# Reshaping a minibinder for an RNA-binding protein from Eubacteriales

The binder covered a largely basic surface on an RNA-binding protein from Eubacteriales, formed mostly by loops and the strands beside them. All structures and outcomes here are computed predictions, untested by experiment.

Target sequence: MKQARCPQQQRKIQAGAAVKATQGHDRGRLYLVIERDADQVQLCDGAYRPVTKPKAKNIKHLVHVSDLIEASQLIADLNALSCEREKDIYIRRLLKQVAENEK

Starting binder, 82 residues: MERYFRIRFIEDGKVEEFPVVWNPEEGEAIVYERLEDGSLSPDELGVPDEEMLYDYQTDLPEGVEVERKEITREEFLALLAQ

This is the structural model for those sequences.
């Protein structure tokens, strides 16, 4: 069963945030928000959703988990990495912080 | 050579089912969702090995079960045609 998310929670869903899917075959999956345009975000996890295959989702189907990095710093860090594999490793390392913090 | 699967979510006796095609040579899978209007929505995943298909849904709430089964191409096509 799904519940509507608080509008304040949805405002927190910005590039650099960790989020979880609340609907679909990927419910429960943890993602990093790469980019946001209005109510749509592009999501990666560096594994099933590498930087070459981001998932587009509406923020109403996501819940905010934590803020991992400032959006401008995320963009800078990703741009400094020259290959897609290194970007995916970087994203996986960021998301690993969520699991460590939730212990 | 492509291989085919189905993923089922089971909660309170209600089943939500997703057909999957996996291309092991490309390390890619497509999961299909049936939308409310009856259309199919493909969702592409990076899946370099079979284990990743089975690890995809490992953190589910209590009362939700997931079943995964490899199926024939004919069974996959039948699921898409529903």
């Amino acid at each position: 069963m799904k519940q509507a998310r608080c509008p304040q929670q949805q405002r927190k869903i910005q590039a650099g945030a960790a989020v979880k899917a609340t609907q679909g075959h990927d419910r429960g999956r943890l993602y990093l928000v790469i980019e946001r345009d209005a109510d749509q975000v592009q999501l990666c996890d560096g594994a099933y959703r590498p930087v070459t295959k981001p998932k587009a989702k509406n923020i109403k189907h996501l819940v905010h988990v934590s803020d991992l990095i400032e959006a401008s710093q995320l963009i800078a860090d990703l741009n400094a990495l020259s290959c897609e594999r290194e970007k995916d490793i970087y994203i996986r390392r960021l998301l690993k912080q969520v699991a460590e913090n939730e212990k | 050579m492509e291989r085919y699967f189905r993923i089922r979510f089971i909660e309170d006796g209600k089943v939500e089912e997703f057909p999957v095609v996996w291309n092991p040579e490309e390390g890619e899978a497509i999961v299909y969702e049936r939308l409310e209007d009856g259309s199919l929505s493909p969702d592409e995943l990076g899946v370099p090995d079979e284990e990743m298909l089975y690890d995809y849904q490992t953190d589910l709430p209590e009362g939700v079960e997931v079943e995964r089964k490899e199926i024939t191409r004919e069974e996959f096509l039948a699921l898409l045609a529903q």

On the target, one stretch ran from G24 to R29 and another from A47 to P50, with K53 and K55 nearby. Each candidate was made from the best design so far, called the reference, and compared with it.

## The first helix and the sheet

The first candidate was E16R/Y56H. Binder E16, in strand 2, had formed a salt bridge with target R27, while Y56, in the first helix, had hydrogen-bonded to target H25 and R49 and lain against H25, D26, R29 and Y48. Carrying both replacements, the modelled complex appeared less stable. Neither new residue held a steady contact. Charge repulsion from the arginine and the smaller ring of histidine could both have contributed.

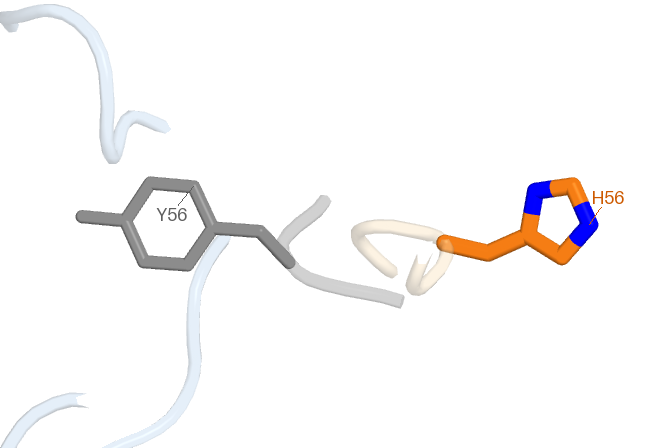
Y56H, with the old binder laid onto the new pose and no target residue near enough to draw; close-ups show old side chains in gray, new ones in orange and target residues in blue. Here and below, any dashes link polar atoms that lie close in one sampled model; the discussion ignores those that don't recur across predictions.

Next came L45F/L60Q. Binder L45, in strand 4, had rested on target R49, and loop residue L60 had grazed target R27. When these were introduced, the predicted complex was weaker. F45 lay against target H25 and Y48 instead, and Q60 hydrogen-bonded to the backbone of target R27. Losing the R49 contact may have outweighed those gains.

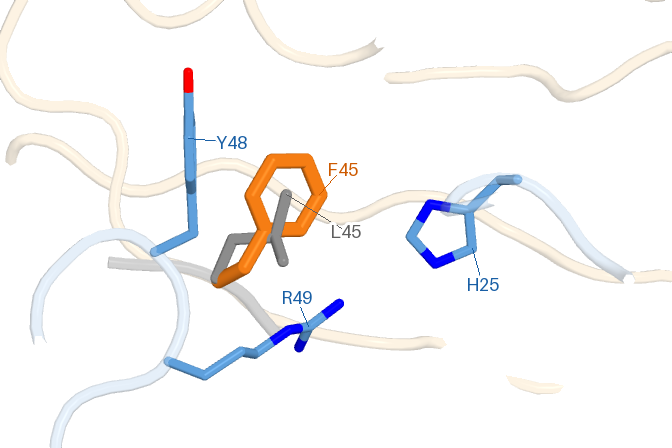
L45F beside target H25, Y48 and R49.

In E11M/E33N/E44D, binder E11 of strand 1 had lacked a steady partner, E33 of strand 3 had packed against target H25 and hydrogen-bonded to its backbone, and E44 of strand 4 had engaged target R49 and K53. Upon these replacements, the complex was predicted to form far less readily. No reliable binding arrangement emerged. Removing two acids and shortening another plausibly suited this basic surface poorly.

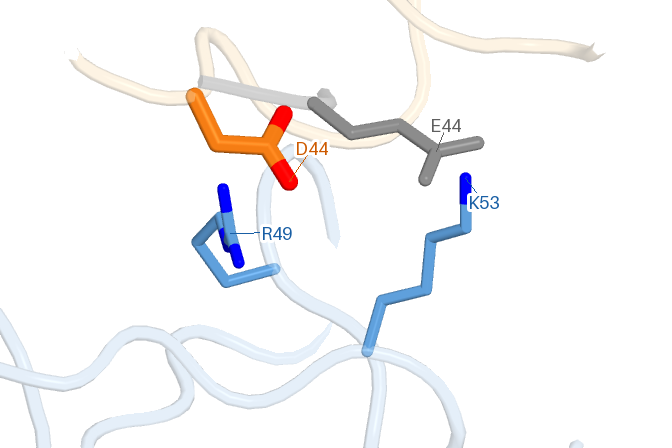
E44D with target R49 and K53.

F9L changed a strand 1 residue that had leaned on target H25 and R27. In this binder, it improved predicted binding and became the reference. Leucine kept both contacts, binder Y56 gained a backbone hydrogen bond to target R29, and binder E33 no longer sat close to the like-charged target D26. A smaller hydrophobic group may have let its neighbours settle.

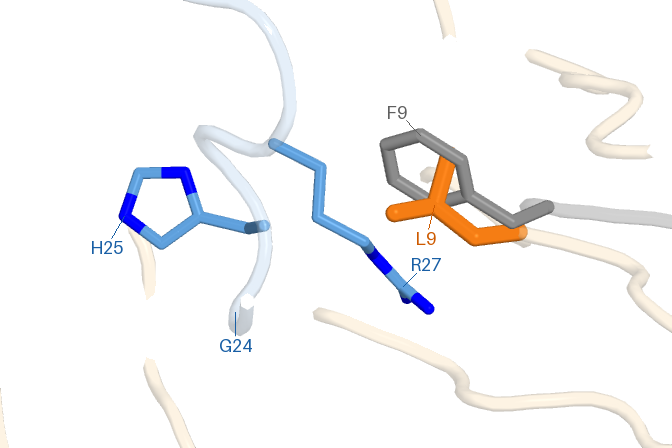
F9L near target G24, H25 and R27.

D43T/D55S followed. Binder D43, in strand 4, had hydrogen-bonded to target H25 and formed salt bridges with R49 and K55; helical D55 had only brushed target R29 and Y48. Once both were replaced, expected affinity was far lower, and the binder could not be placed with confidence. Given its partners, D43 was the likelier loss, although the pair was not separated.

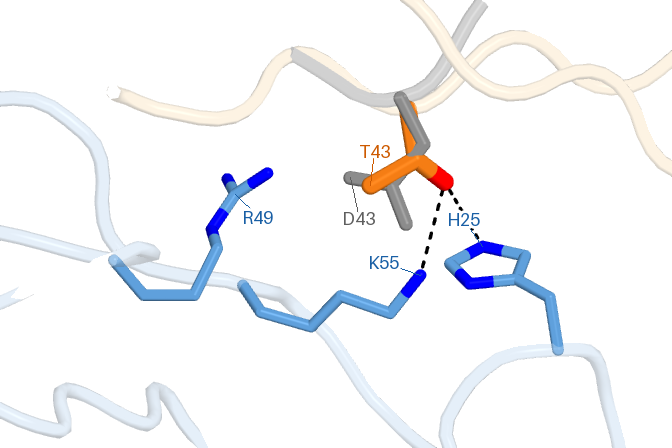
D43T facing target H25, R49 and K55.

F18H/E33K altered two sheet residues that had both pressed against target H25, with binder E33 also hydrogen-bonding to its backbone. Carrying this pair, the modelled complex appeared much less stable and had no dependable geometry. A more polar ring may have cradled H25 poorly, and a lysine may have been repelled by target K55.

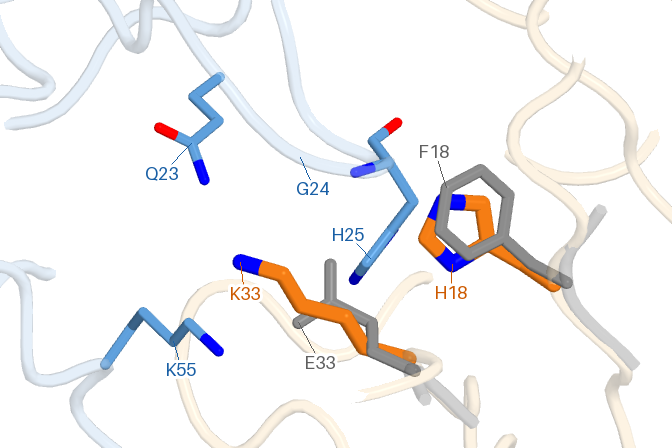
E33K and F18H laid onto the earlier design's pose, with target Q23, G24, H25 and K55.

## The strand edge and the contacts around target H25 and R27

G46Y added a side chain in strand 4, where the glycine had made a backbone-to-backbone hydrogen bond with target Y48. With tyrosine introduced, the predicted complex was tighter, and this candidate became the reference. The bond survived, and the ring lay against target Y48 and P50, probably covering surface that glycine had left bare.

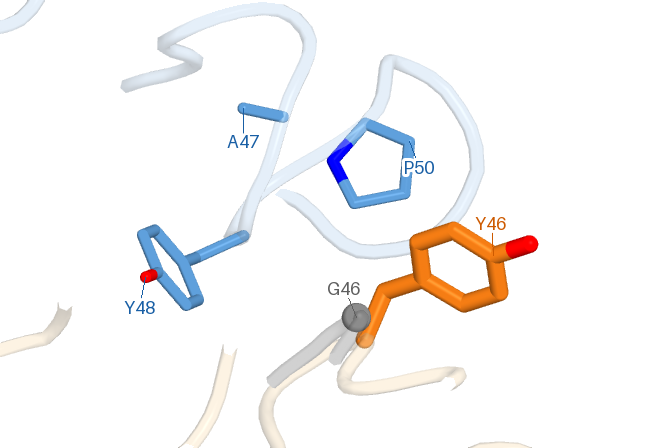
G46Y alongside target A47, Y48 and P50.

Y56H was then tried alone. The binder tyrosine had hydrogen-bonded to target H25 and contacted R29 and Y48 as well. Upon this replacement, the complex was predicted to form less readily. Histidine held target H25 and Y48 but lost R29, and binder E11 lost a salt bridge it had acquired with target R27. The smaller ring apparently could not span the site.

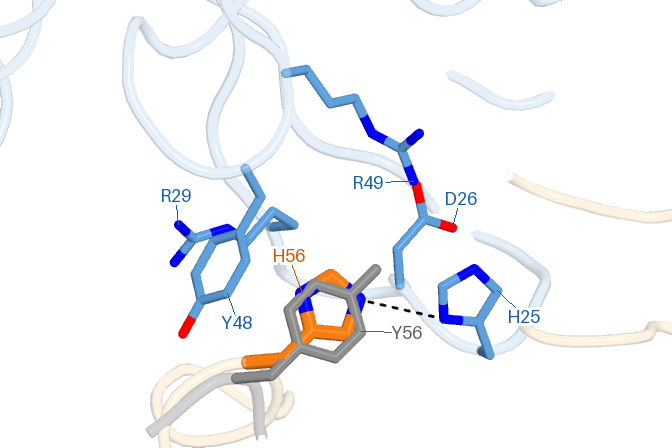
Y56H among target H25, D26, R29, Y48 and R49.

E11D shortened that strand 1 acid paired with target R27. It had essentially no effect on predicted binding, and the reference kept E11. Aspartate made the same salt bridge, suggesting that the flexible arginine accommodated either length.

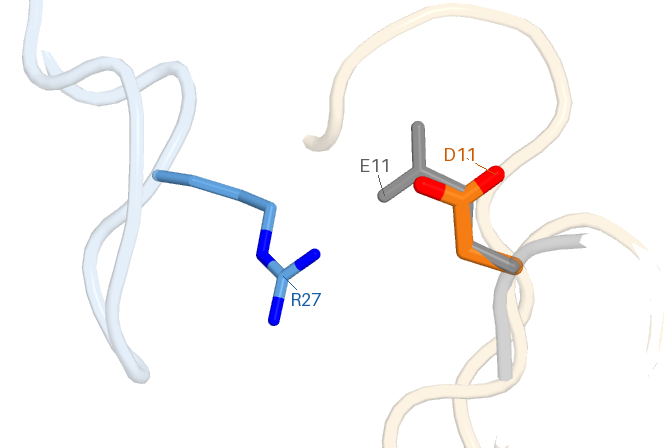
E11D opposite target R27.

E44G/Y56K/D59T replaced the binder glutamate paired with target K53, the tyrosine spanning target H25, R29 and Y48, and a loop aspartate that skimmed target G28. Once these were in the sequence, expected affinity was lower. G44 made a backbone hydrogen bond to target R49, but K56 and T59 found no lasting partner. The lost ring and salt bridge probably both counted.

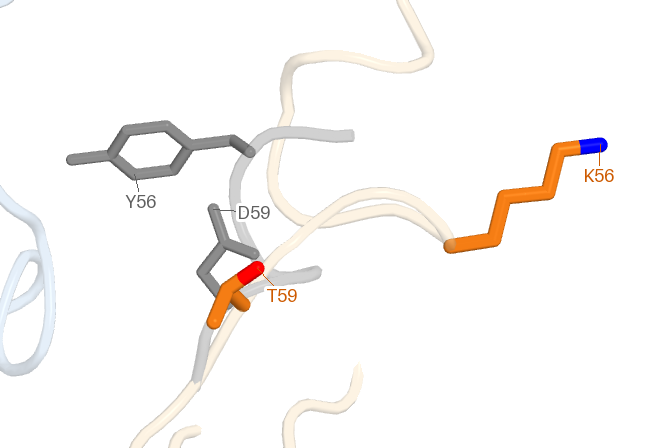
Y56K and D59T, with the old binder laid onto the new pose and no target residue near enough to draw.

## The helix, its loop and strand 4

In M52A/L60M, helical M52 had covered target A47 and Y48, with a backbone hydrogen bond to the latter, while L60 had hardly reached target R27. Carrying both replacements, the modelled complex appeared more stable, and they joined the reference. A52 kept only the hydrogen bond, M60 lightly touched target H25 and R27, and binder Y46 came off target Y48. The contacts did not explain the gain, though alanine does favor helices.

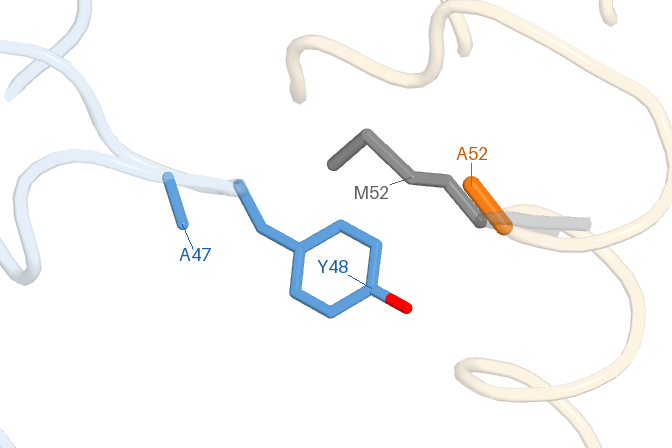
M52A next to target A47 and Y48.

The next candidate was V47I/D55E/D59N. Binder V47, in strand 4, had rested on target Y48, D55 had brushed target R29 and Y48, and D59 had made a backbone hydrogen bond with R29. With all three introduced, the predicted complex was tighter and became the reference. I47 stayed on target Y48, N59 only grazed target R29, and E55 formed a salt bridge and backbone hydrogen bond with R29, plus a hydrogen bond to Y48. Glutamate's reach was a plausible cause, though not isolated, and binder E33 and Y56 each gave up a hydrogen bond.

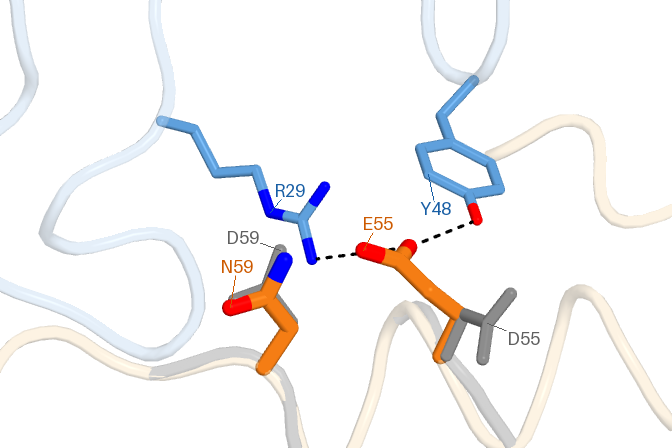
D55E and D59N with target R29 and Y48.

Y46M/P61N replaced the binder ring lying on target P50 and a loop proline resting on target R27. Upon this change, the complex was predicted to form far less readily. M46 kept the backbone bond to target Y48 and touched P50 and K53, while N61 shifted to target G28. Binder E33 lost a salt bridge to target K55, and binder L45 and E55 also lost contacts. Trading two rigid residues for flexible ones may have loosened the interface.

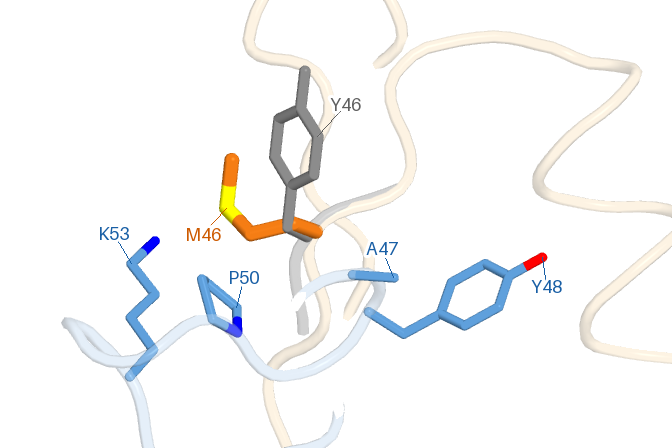
Y46M near target A47, Y48, P50 and K53.

L45F returned on its own, with the binder leucine now touching target Y48 and R49. In this binder, it impaired predicted binding. Phenylalanine kept both partners and added target H25, so lost contact with R49 could not be the general explanation. The ring may simply have been too bulky here.

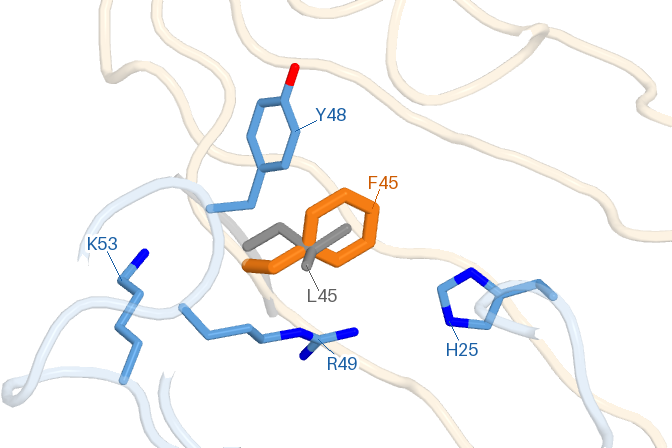
L45F amid target H25, Y48, R49 and K53.

Y46F removed the hydroxyl from the binder ring on target P50. Once it was in the sequence, expected affinity was about unchanged, and the reference kept tyrosine. F46 retained that packing and the backbone bond to target Y48, and also touched K53. The hydroxyl apparently contributed little.

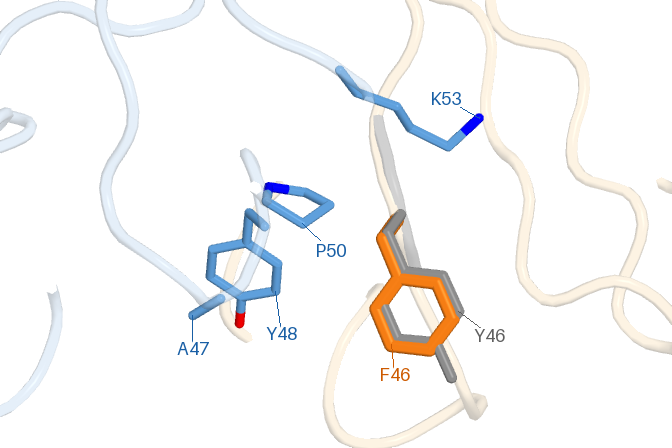
Y46F beside target A47, Y48, P50 and K53.

## Around target H25 and R29

In Y56V/M60Q, the binder tyrosine had bridged target H25, R29 and Y48, while the methionine had only skirted target H25 and R27. Carrying these replacements, the modelled complex appeared less stable. Q60 stayed peripheral, and V56 held target Y48 and a backbone bond to R29 but lost H25. Binder A52 also lost its bond to target Y48. Valine was probably too short to stand in for the ring.

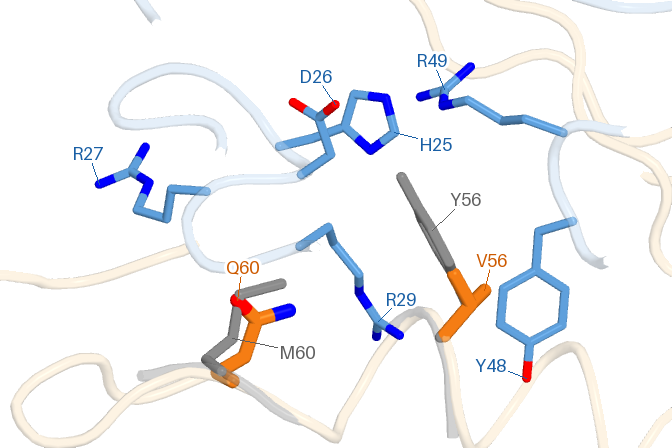
Y56V and M60Q with target H25, D26, R27, R29, Y48 and R49.

D43E lengthened the binder acid that engaged target H25, R49 and K55. When it was introduced, the predicted complex was weaker. Glutamate kept those partners, but binder E33 lost its salt bridge to target K55, and binder L45 left target Y48. The extra methylene may have displaced neighbours in a close-fitting site.

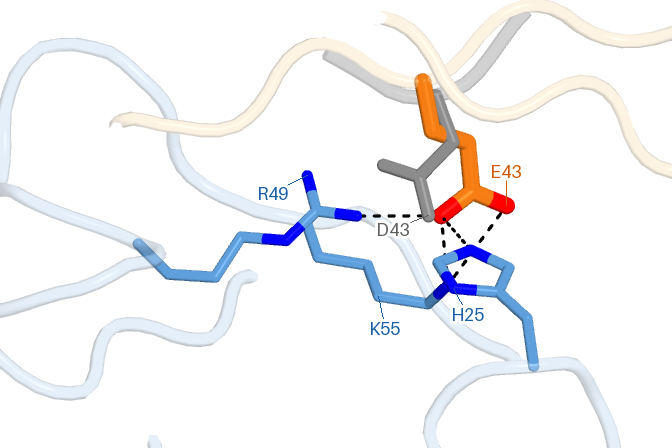
D43E facing target H25, R49 and K55.

E36K/E55D changed a binder loop residue that just reached target K60 and the helical glutamate bonded to target R29 and Y48. Upon these replacements, the complex was predicted to form less readily. K36 had no steady partner, and D55 kept the hydrogen bond to target Y48 but lost R29. This again suggested that reach mattered, although the charge reversal may have contributed.

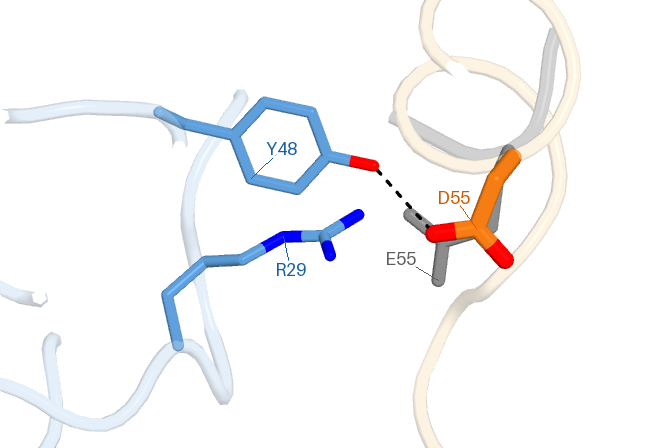
E55D with target R29 and Y48.

L9K put a charge where the binder leucine had lain against target H25. In this binder, it impaired predicted binding. Lysine hydrogen-bonded to the backbone of H25 instead, while the salt bridges from binder E16 to target R27 and binder E33 to target K55 disappeared. A positive charge probably disturbed these nearby ion pairs.

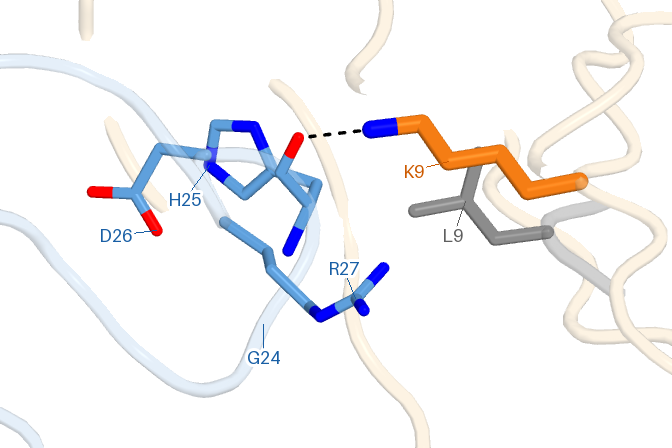
L9K near target G24, H25, D26 and R27.

## What the target wants

The best design carried F9L/G46Y/V47I/M52A/D55E/D59N/L60M. It was predicted to bind far better than the starting binder, with a confidently modelled interface.

Final sequence: MERYFRIRLIEDGKVEEFPVVWNPEEGEAIVYERLEDGSLSPDELYIPDEEALYEYQTNMPEGVEVERKEITREEFLALLAQ

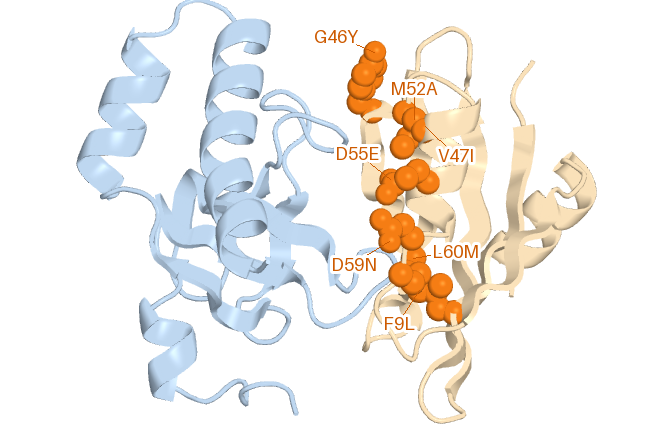
The final complex, with the target in pale blue, the binder in pale orange and side chains differing from the start as orange spheres.

The predictions favor surrounding target H25 with binder L9, F18, V31, E33, D43 and Y56. Position 9 did best with leucine, and no replacement tried for the tyrosine at 56 succeeded.

They also favor acids facing the target's basic residues: binder E11 and E16 at R27, E28 and E44 at K53, D43 at R49 and K55, E33 at K55, and E55 at R29. Length mattered locally, with aspartate preferred at binder position 43, glutamate apparently preferred at 55, and either acceptable at 11.

Along target Y48 and P50, the models favor an intact backbone hydrogen bond and an aromatic ring at binder position 46, flanked by aliphatic L45 and I47. Alanine sufficed at 52, and P61 seems worth keeping against target R27, though neither position was tested alone. The predictions argue against phenylalanine at 45, stripping acids from the interface, and adding lysine or arginine to this face of the binder.